# Side-chain preferences of a minibinder against an Actinoplanes DUF2267 protein

A lone arginine stands among the many acidic side chains of the site examined here, on a DUF2267 domain-containing protein from Actinoplanes. The site also includes a glycine-rich N terminus and several hydrophobic residues. The binder was a 63-residue, three-helix minibinder. All structures and binding effects were computed with a model, and none was measured.

Target sequence: MGGVDVFWRRVSGEGFVTPGSMAEVRALAPHFAEDGYQEAVEAGLLAGAEAFGEMVPALVKLAAPDHPASRLLWPSRWNDDLMTSMVEADDVREISDLLANSPLEEWAERCRVALAAEFYLPELSDEIVEIVARDAREVADLFAAAAAAGDAIFVRVVA

Starting binder sequence: NISELLSGLPPDRQVAVLIFIYHFRRAYHEYIRKLRKGEESPEEVFEEFKRKVEELKEKLEAS

Computed backbone of the complex, before any changes:
Amino acid sequence: MGGVDVFWRRVSGEGFVTPGSMAEVRALAPHFAEDGYQEAVEAGLLAGAEAFGEMVPALVKLAAPDHPASRLLWPSRWNDDLMTSMVEADDVREISDLLANSPLEEWAERCRVALAAEFYLPELSDEIVEIVARDAREVADLFAAAAAAGDAIFVRVVA
Amino acid sequence: NISELLSGLPPDRQVAVLIFIYHFRRAYHEYIRKLRKGEESPEEVFEEFKRKVEELKEKLEAS
Repeated sequence: MGGVDVFWRRVSGEGFVTPGSMAEVRALAPHFAEDGYQEAVEAGLLAGAEAFGEMVPALVKLAAPDHPASRLLWPSRWNDDLMTSMVEADDVREISDLLANSPLEEWAERCRVALAAEFYLPELSDEIVEIVARDAREVADLFAAAAAAGDAIFVRVVA
Repeated sequence: NISELLSGLPPDRQVAVLIFIYHFRRAYHEYIRKLRKGEESPEEVFEEFKRKVEELKEKLEAS
């Protein structure tokens, strides 16, 4: 079901120290109501997929199941206490190459039924399809900027 | 959390509330952005935000 927010924050690929506390997590990848959110988004360092945040990685996996990078947007190793993870710089580049060359809006429409099934919904409304497509585009733009800078991406889940 | 607040609602109402939350958060972010930019009066920016929220509330009630 929905109600999960996912945030992607650009970080340097070199010298980055993984946060070890929730205070450090909030300072790095604030959600919309936390200090620093506006500044990070305006600087192009942070993107959020709110309320339906798990649908963005799910869309990519469903639309491009045979592409090796399709599974990397949702990383495999997590700090379960903080609900955080990382996408390393090399993987950021691979994800960016996939997403930058993909018709994300068409993917959202094409995968509408599969996404609904994945999240135990009888259907996705046009409005949810548009939300997921918009969020996917914003995530793709963040990954493109990160790839160009050689950045990694820190991932935070707020459930 | 959001899941706990919604758990007593039928699934279609849970989805409608999540759509409302999505748009509310983006409207709030736009409101804060305009306040920080300072190009409009705080009163005008707040009234615009209020009108947007009322529109979202009406849409939620109609769904």

In the starting model, binder helix 1 touched the target's N terminus, helix 2 lay across the site, and helix 3 reached target Glu127. Each mutant was built on the running best and compared with it. Substitutions always refer to the binder.

## The binder's first and second helices

As far as binding the target goes, S3R+L6I+H29R+Y31F was predicted to be beneficial, and it became the running best. Binder Ser3 had only grazed target Gly2, whereas Arg3 hydrogen-bonded to that backbone and formed a salt bridge with target Glu54. Binder Arg29, like the histidine before it, lay against target Tyr37 and Gln38, but added a hydrogen bond to Tyr37 and a salt bridge with Glu50. Binder positions 6 and 31 made no lasting contact. The arginines plausibly suited the acidic surface, although no substitution was isolated.

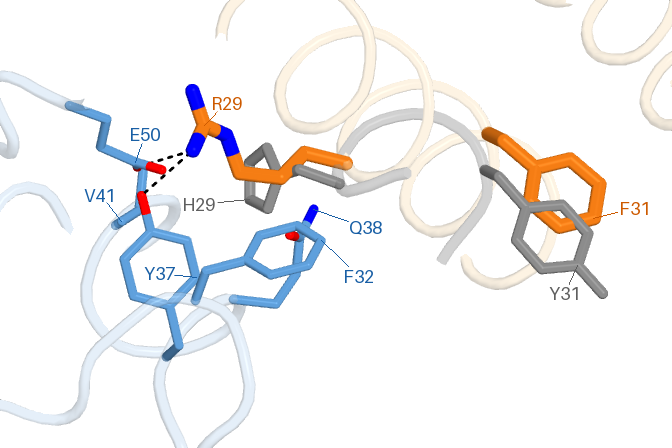
H29R and Y31F near target Tyr37, Gln38 and Glu50, with old side chains in gray, new ones in orange and target residues in blue. These views use one predicted model apiece and draw its polar contacts as dashes; the discussion ignores those that don't recur across predictions.

With R3F+D12N+I32R+V45A, predicted binding deteriorated sharply versus the running best. Binder Phe3 gave up the arginine's bonds to target Gly2 and Glu54, and binder Arg32 lost the packing that isoleucine had made on target Gln38. Binder positions 12 and 45 stayed clear of the interface. Either loss could have contributed.

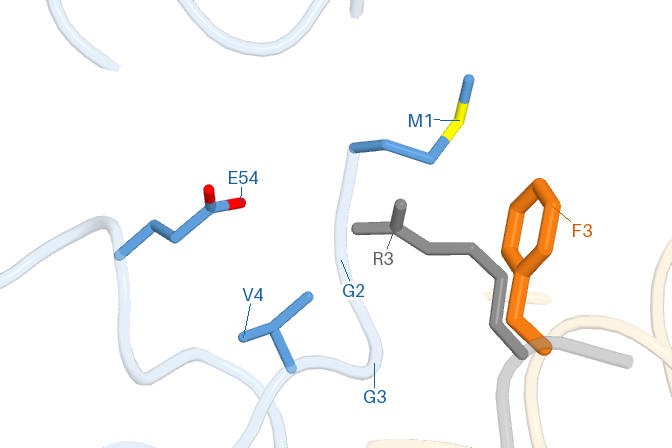
R3F beside target Gly2 and Glu54.

Y22R+R25K+R26F+R36H was a large predicted loss for binding. Binder Arg22 replaced the tyrosine's hydrogen bond to target Asp135 with a salt bridge, but came close to the like charge of target Arg134. Binder Lys25 kept the bridge to target Asp5 and lost the one to Glu50. Binder Phe26 and His36 gave up bridges to target Glu138 and to Glu39 and Glu42, respectively. The broad loss of charge pairing probably mattered, but could not be assigned to one position.

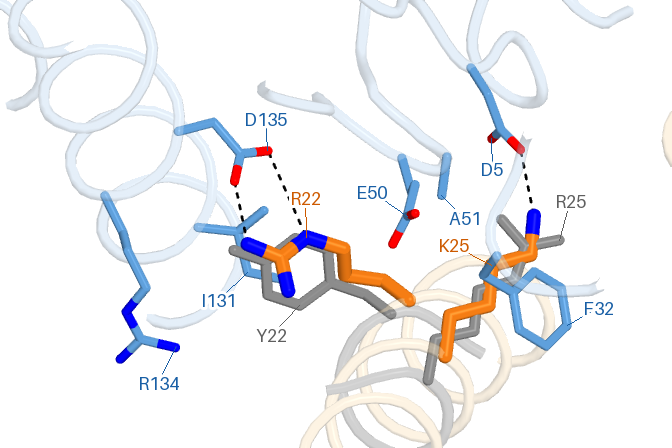
Y22R and R25K among target Asp5, Glu50, Arg134 and Asp135.

## The charged patch around target Arg134

For binding to the target, R26Q was predicted to be strongly detrimental. Binder Arg26 had paired with target Glu138 while sitting close to target Arg134. Glutamine removed both the attraction and the repulsion, and only brushed target Glu50. The salt bridge therefore appeared to be worth more than the neighboring positive charge cost.

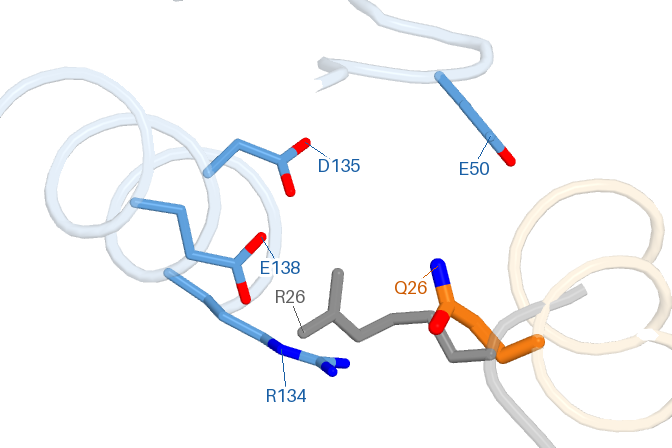
R26Q near target Glu50, Arg134 and Glu138.

With R26E, modelled binding deteriorated versus the running best. Binder Glu26 paired with target Arg134 in place of Glu138, and binder Val15 gained packing on target Leu121 and Ile128. The penalty was smaller than with glutamine, suggesting that the reversed pair offered some compensation. A carboxylate may still have been a poor match for a patch that also held target Asp135 and Glu138.

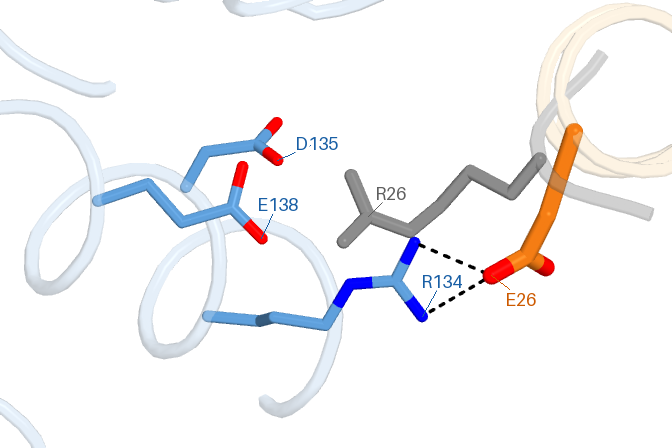
R26E facing target Arg134, Asp135 and Glu138.

## The target's N terminus and the Tyr37 region

R3F alone was a large computed loss for binding. The binder's phenyl ring rested on target Met1, but could neither donate a hydrogen bond to the Gly2 backbone nor pair with Glu54. This substitution was thus sufficient for a severe drop, even without the three that had accompanied it earlier.

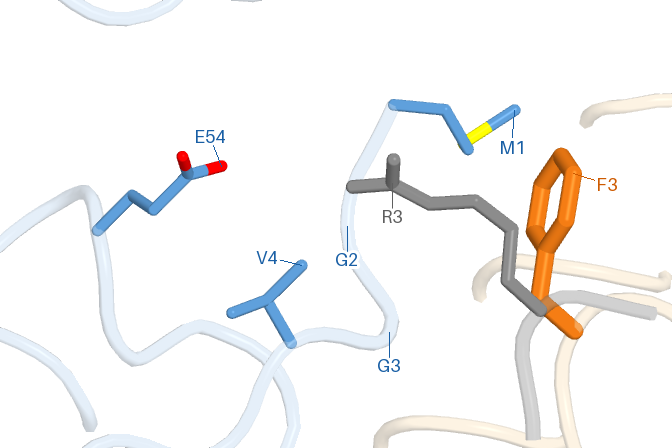
R3F with target Met1, Gly2 and Glu54.

In terms of target binding, R29Y was predicted to be highly detrimental. Binder Tyr29 still packed against target Tyr37 and Gln38, but lacked the arginine's hydrogen bonds to them and its salt bridge with Glu50. Binder Arg25 also lost its bridge to target Glu50, and a new one between binder Arg26 and target Asp135 did not rescue the mutant. Packing alone seemed insufficient here.

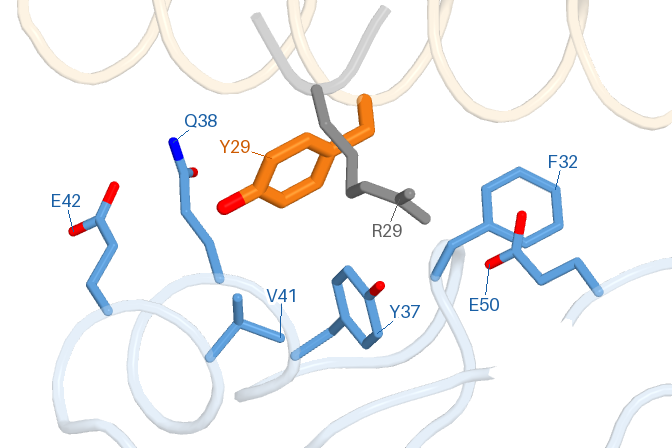
R29Y against target Tyr37, Gln38 and Glu50.

With I2V+R3K+L18V+Y22W, predicted binding held about steady, and the running best was retained. Binder Val2 and Val18 had less contact with target Gly3, and binder Lys3 did not reproduce the bonds to target Gly2 and Glu54. Meanwhile, binder Trp22 kept the hydrogen bond to target Asp135 and spread onto Glu50, Ala51 and Arg134. Binder Arg26 and Arg29 gained bridges to target Asp135 and Glu138, respectively. Gains and losses may have cancelled.

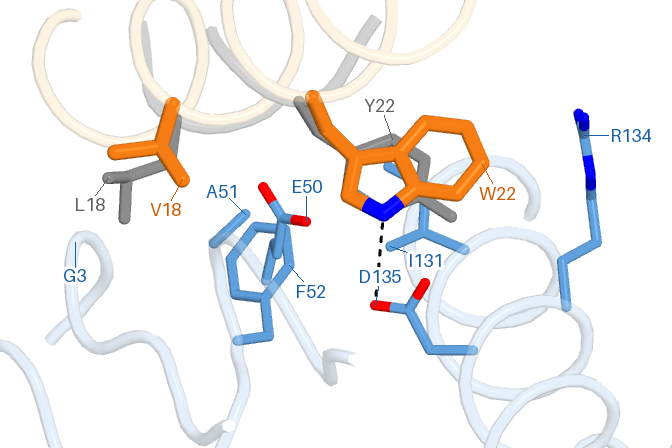
Y22W and L18V near target Ala51, Phe52, Ile131 and Asp135.

R29P was a severe predicted loss for binding. Binder Pro29 touched target Phe32 and Tyr37 but made none of the arginine's polar contacts. Binder Arg25 lost its bridge to target Glu50 and binder Ile32 left target Gln38, while new salt bridges elsewhere failed to compensate. Proline lacks an amide hydrogen and may also have strained helix 2.

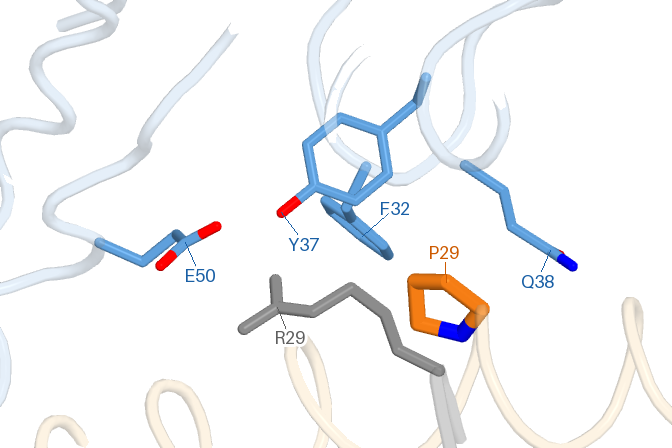
R29P near target Phe32, Tyr37 and Gln38.

## The hydrophobic center and its flanks

As far as binding goes, I19L was predicted to be strongly detrimental. Binder Ile19 had packed against target Phe52, Glu127, Ile128 and Ile131, whereas leucine no longer reached either isoleucine. Binder Arg25 and Arg36 also lost bridges to target Glu50 and Glu39, respectively. Since the two isomers differ in branching, the result suggested that shape mattered as well as hydrophobicity, and that this fit helped to seat the whole helix.

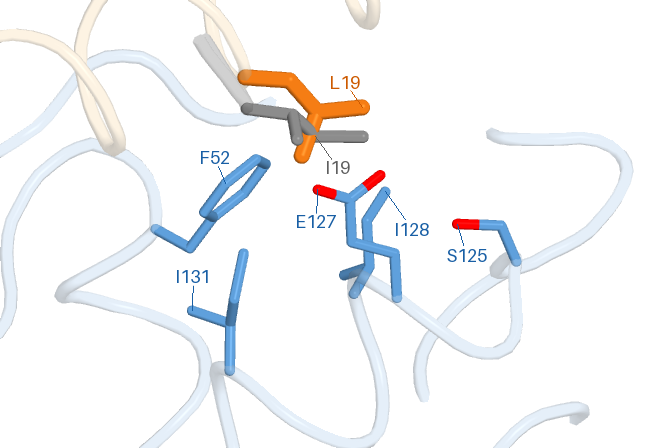
I19L beside target Phe52, Ile128 and Ile131.

With I2L, computed binding improved over the running best, and the substitution was carried forward. Binder Leu2 kept the isoleucine's contact with target Gly3 and extended to Ala51, while binder Arg26 gained packing on target Arg134. Branching farther from the backbone probably let leucine cover the shallow surface formed by glycine and alanine more fully.

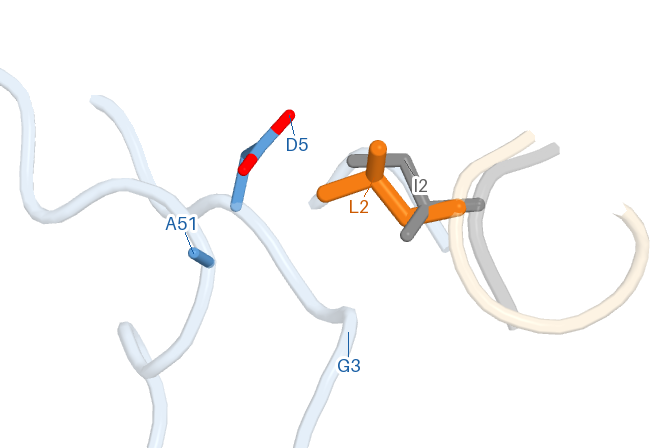
I2L near target Gly3 and Ala51.

R29T was a predicted loss for binding. Binder Thr29 preserved the backbone hydrogen bond with target Gln38, but was apparently too short to engage Tyr37 or Glu50. Binder Leu2 also slipped off target Ala51. The surviving hydrogen bond may explain why threonine cost less than tyrosine or proline had.

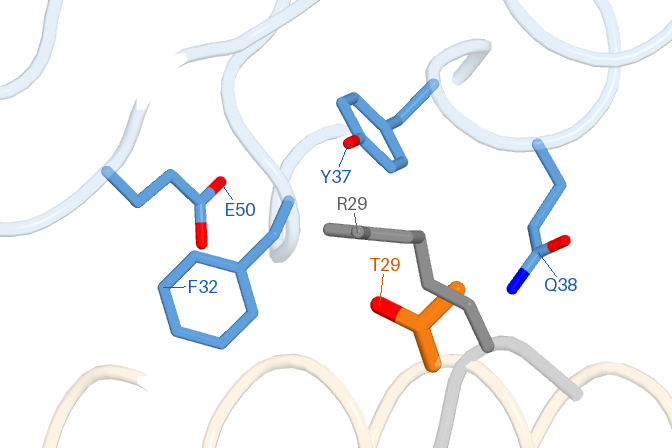
R29T with target Tyr37, Gln38 and Glu50.

For binding to the target, L2Q+Y22N+R29V+R36N was predicted to be severely detrimental. The mutant could not be placed on the target with confidence, so its contacts were unknown. It removed binder side chains that had engaged target Ala51, Asp135, Glu50 and Glu42, respectively, and so probably weakened several regions at once.

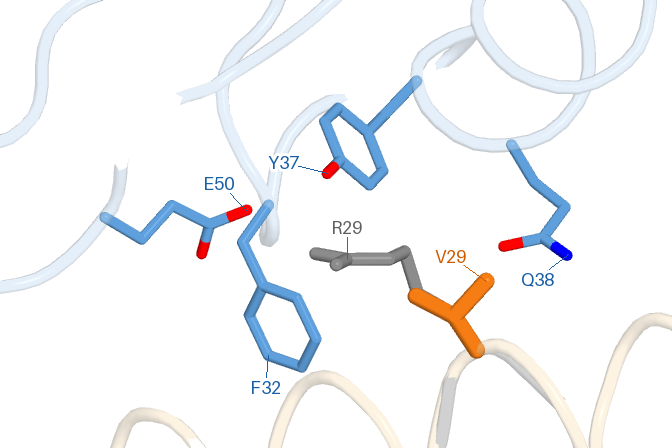
R29V, overlaid on the earlier design's pose, near target Tyr37, Gln38 and Glu50.

With R29E, predicted binding deteriorated versus the running best. Binder Glu29 packed on target Phe32 and Tyr37 and still hydrogen-bonded to the latter, but now presented a like charge to Glu50. Binder Leu2, Arg3 and Ile19 each lost some packing. Repulsion was a likely contributor, while the retained hydrogen bond may have limited the damage.

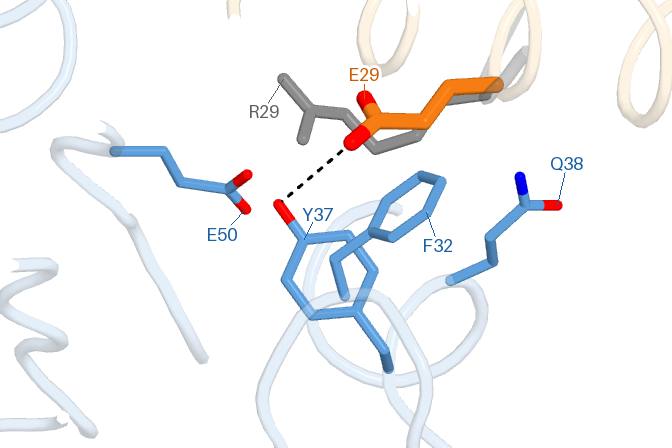
R29E near target Phe32, Tyr37 and Glu50.

L2I+R3K+R29H+K57L was a modelled loss for binding. Binder Ile2 made no persistent contact, and binder Lys3 only skimmed the target's N terminus, without pairing with Glu54. Binder His29 hydrogen-bonded to target Gln38 but offered no bridge to Glu50, and binder position 57 remained outside the interface. The individual costs were not separated, although the reversion at position 2 undid an established gain.

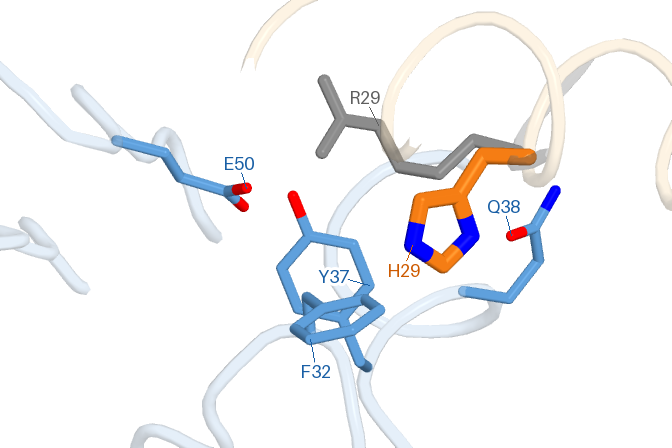
R29H against target Phe32, Tyr37 and Gln38.

In terms of target binding, R3L was predicted to be strongly detrimental. Binder Leu3 kept the packing on target Gly3 but lost the bonds to Gly2 and Glu54, and binder Leu2 left target Ala51. A new hydrogen bond from binder Asn1 to the backbone of target Ala159 did not make up the difference. As with phenylalanine, nonpolar bulk seemed a poor replacement for a guanidinium group.

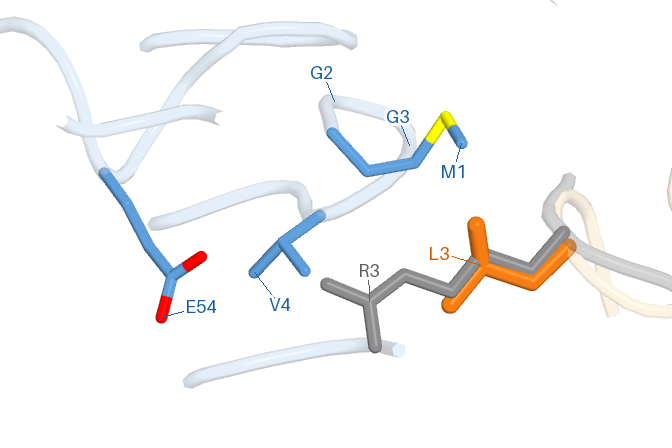
R3L beside target Gly2, Gly3 and Glu54.

With R3A, computed binding deteriorated versus the running best. Binder Ala3 made only glancing contact with target Gly2 and Gly3 and lost the same polar bonds. Its penalty was smaller than that of leucine or phenylalanine, hinting that large hydrophobic groups carried an extra cost, although the contacts did not show why.

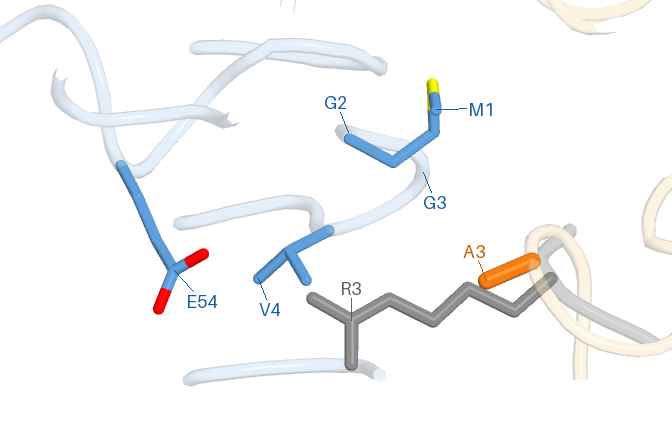
R3A near target Gly2, Gly3 and Glu54.

## The target helix from Glu127 to Glu138

H23W was a predicted gain for binding and became the running best. Binder His23 had been only loosely in touch with target Ile131 and Arg134. Tryptophan packed against both, as well as Glu130, and hydrogen-bonded to Glu127. Binder Arg29 also gained packing on target Val41. The indole probably suited this surface because it offered a broad face to the aliphatic parts of these side chains while retaining a hydrogen-bond donor.

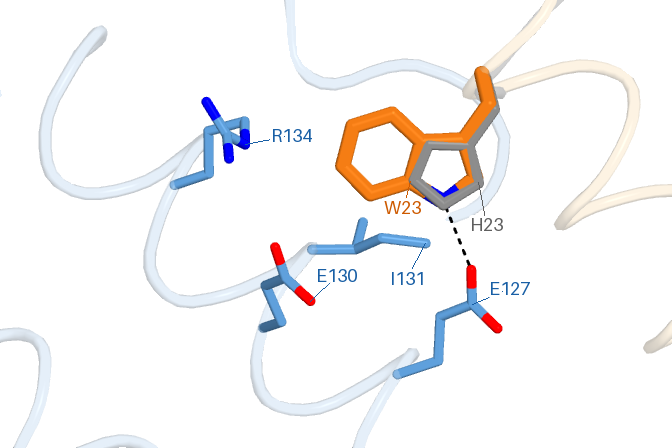
H23W against target Glu127, Glu130, Ile131 and Arg134.

As far as binding the target goes, P11Q+R26E+R33L+K59L was predicted to be detrimental. Binder Gln11 gained a hydrogen bond to the backbone of target Tyr120 and packed on Leu121, while binder Leu33 stayed against target Glu42. Binder Glu26 again exchanged target Glu138 for Arg134, and binder Leu59 lost the lysine's bridge to target Glu127. Binder Leu2, Trp23 and Arg29 also shed some packing. The result agreed with that of R26E alone, but the other substitutions could have contributed.

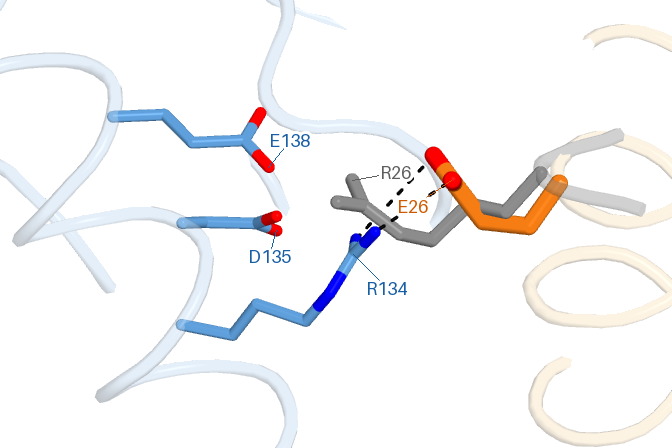
R26E with target Arg134, Asp135 and Glu138.

## The interface as a whole

The best design overall was the H23W mutant, which carried I2L+S3R+L6I+H23W+H29R+Y31F relative to the start. It was predicted to bind far better than the starting design, and its interface was modelled with confidence.

Final binder sequence: NLRELISGLPPDRQVAVLIFIYWFRRAYREFIRKLRKGEESPEEVFEEFKRKVEELKEKLEAS

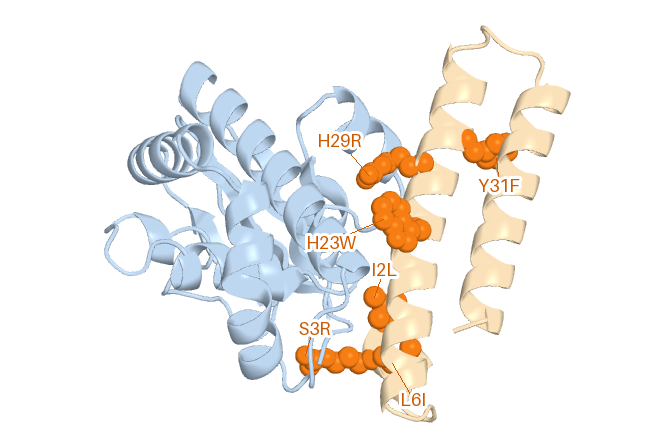
The final complex, with the target in pale blue, the binder in pale orange and side chains that differ from the start as orange spheres.

The predictions favored a closely fitted hydrophobic center surrounded by arginines. At the center, binder position 19 preferred isoleucine to leucine against target Phe52, Ile128 and Ile131. Leucine suited binder position 2, over target Gly3 and Ala51, and tryptophan suited position 23, along the target helix bearing Arg134. Binder Leu18 and Tyr22 completed this surface, although neither was varied alone.

Around the center, the predictions favored arginine at binder position 3 for target Gly2 and Glu54, at position 26 for target Glu138, and at position 29 for target Tyr37 and Gln38. Arg29 had also paired with target Glu50 in earlier models, but in the final one binder Arg25 held that residue, along with target Asp5. Binder Arg36 and Lys59 supplied further salt bridges whose individual value was not established.

The changes to avoid, according to the predictions, were nonpolar residues at binder position 3, especially bulky ones, neutralizing or reversing the charge at positions 26 and 29, and proline at position 29. Even beside the site's lone arginine, a positive binder side chain was favored over a negative one.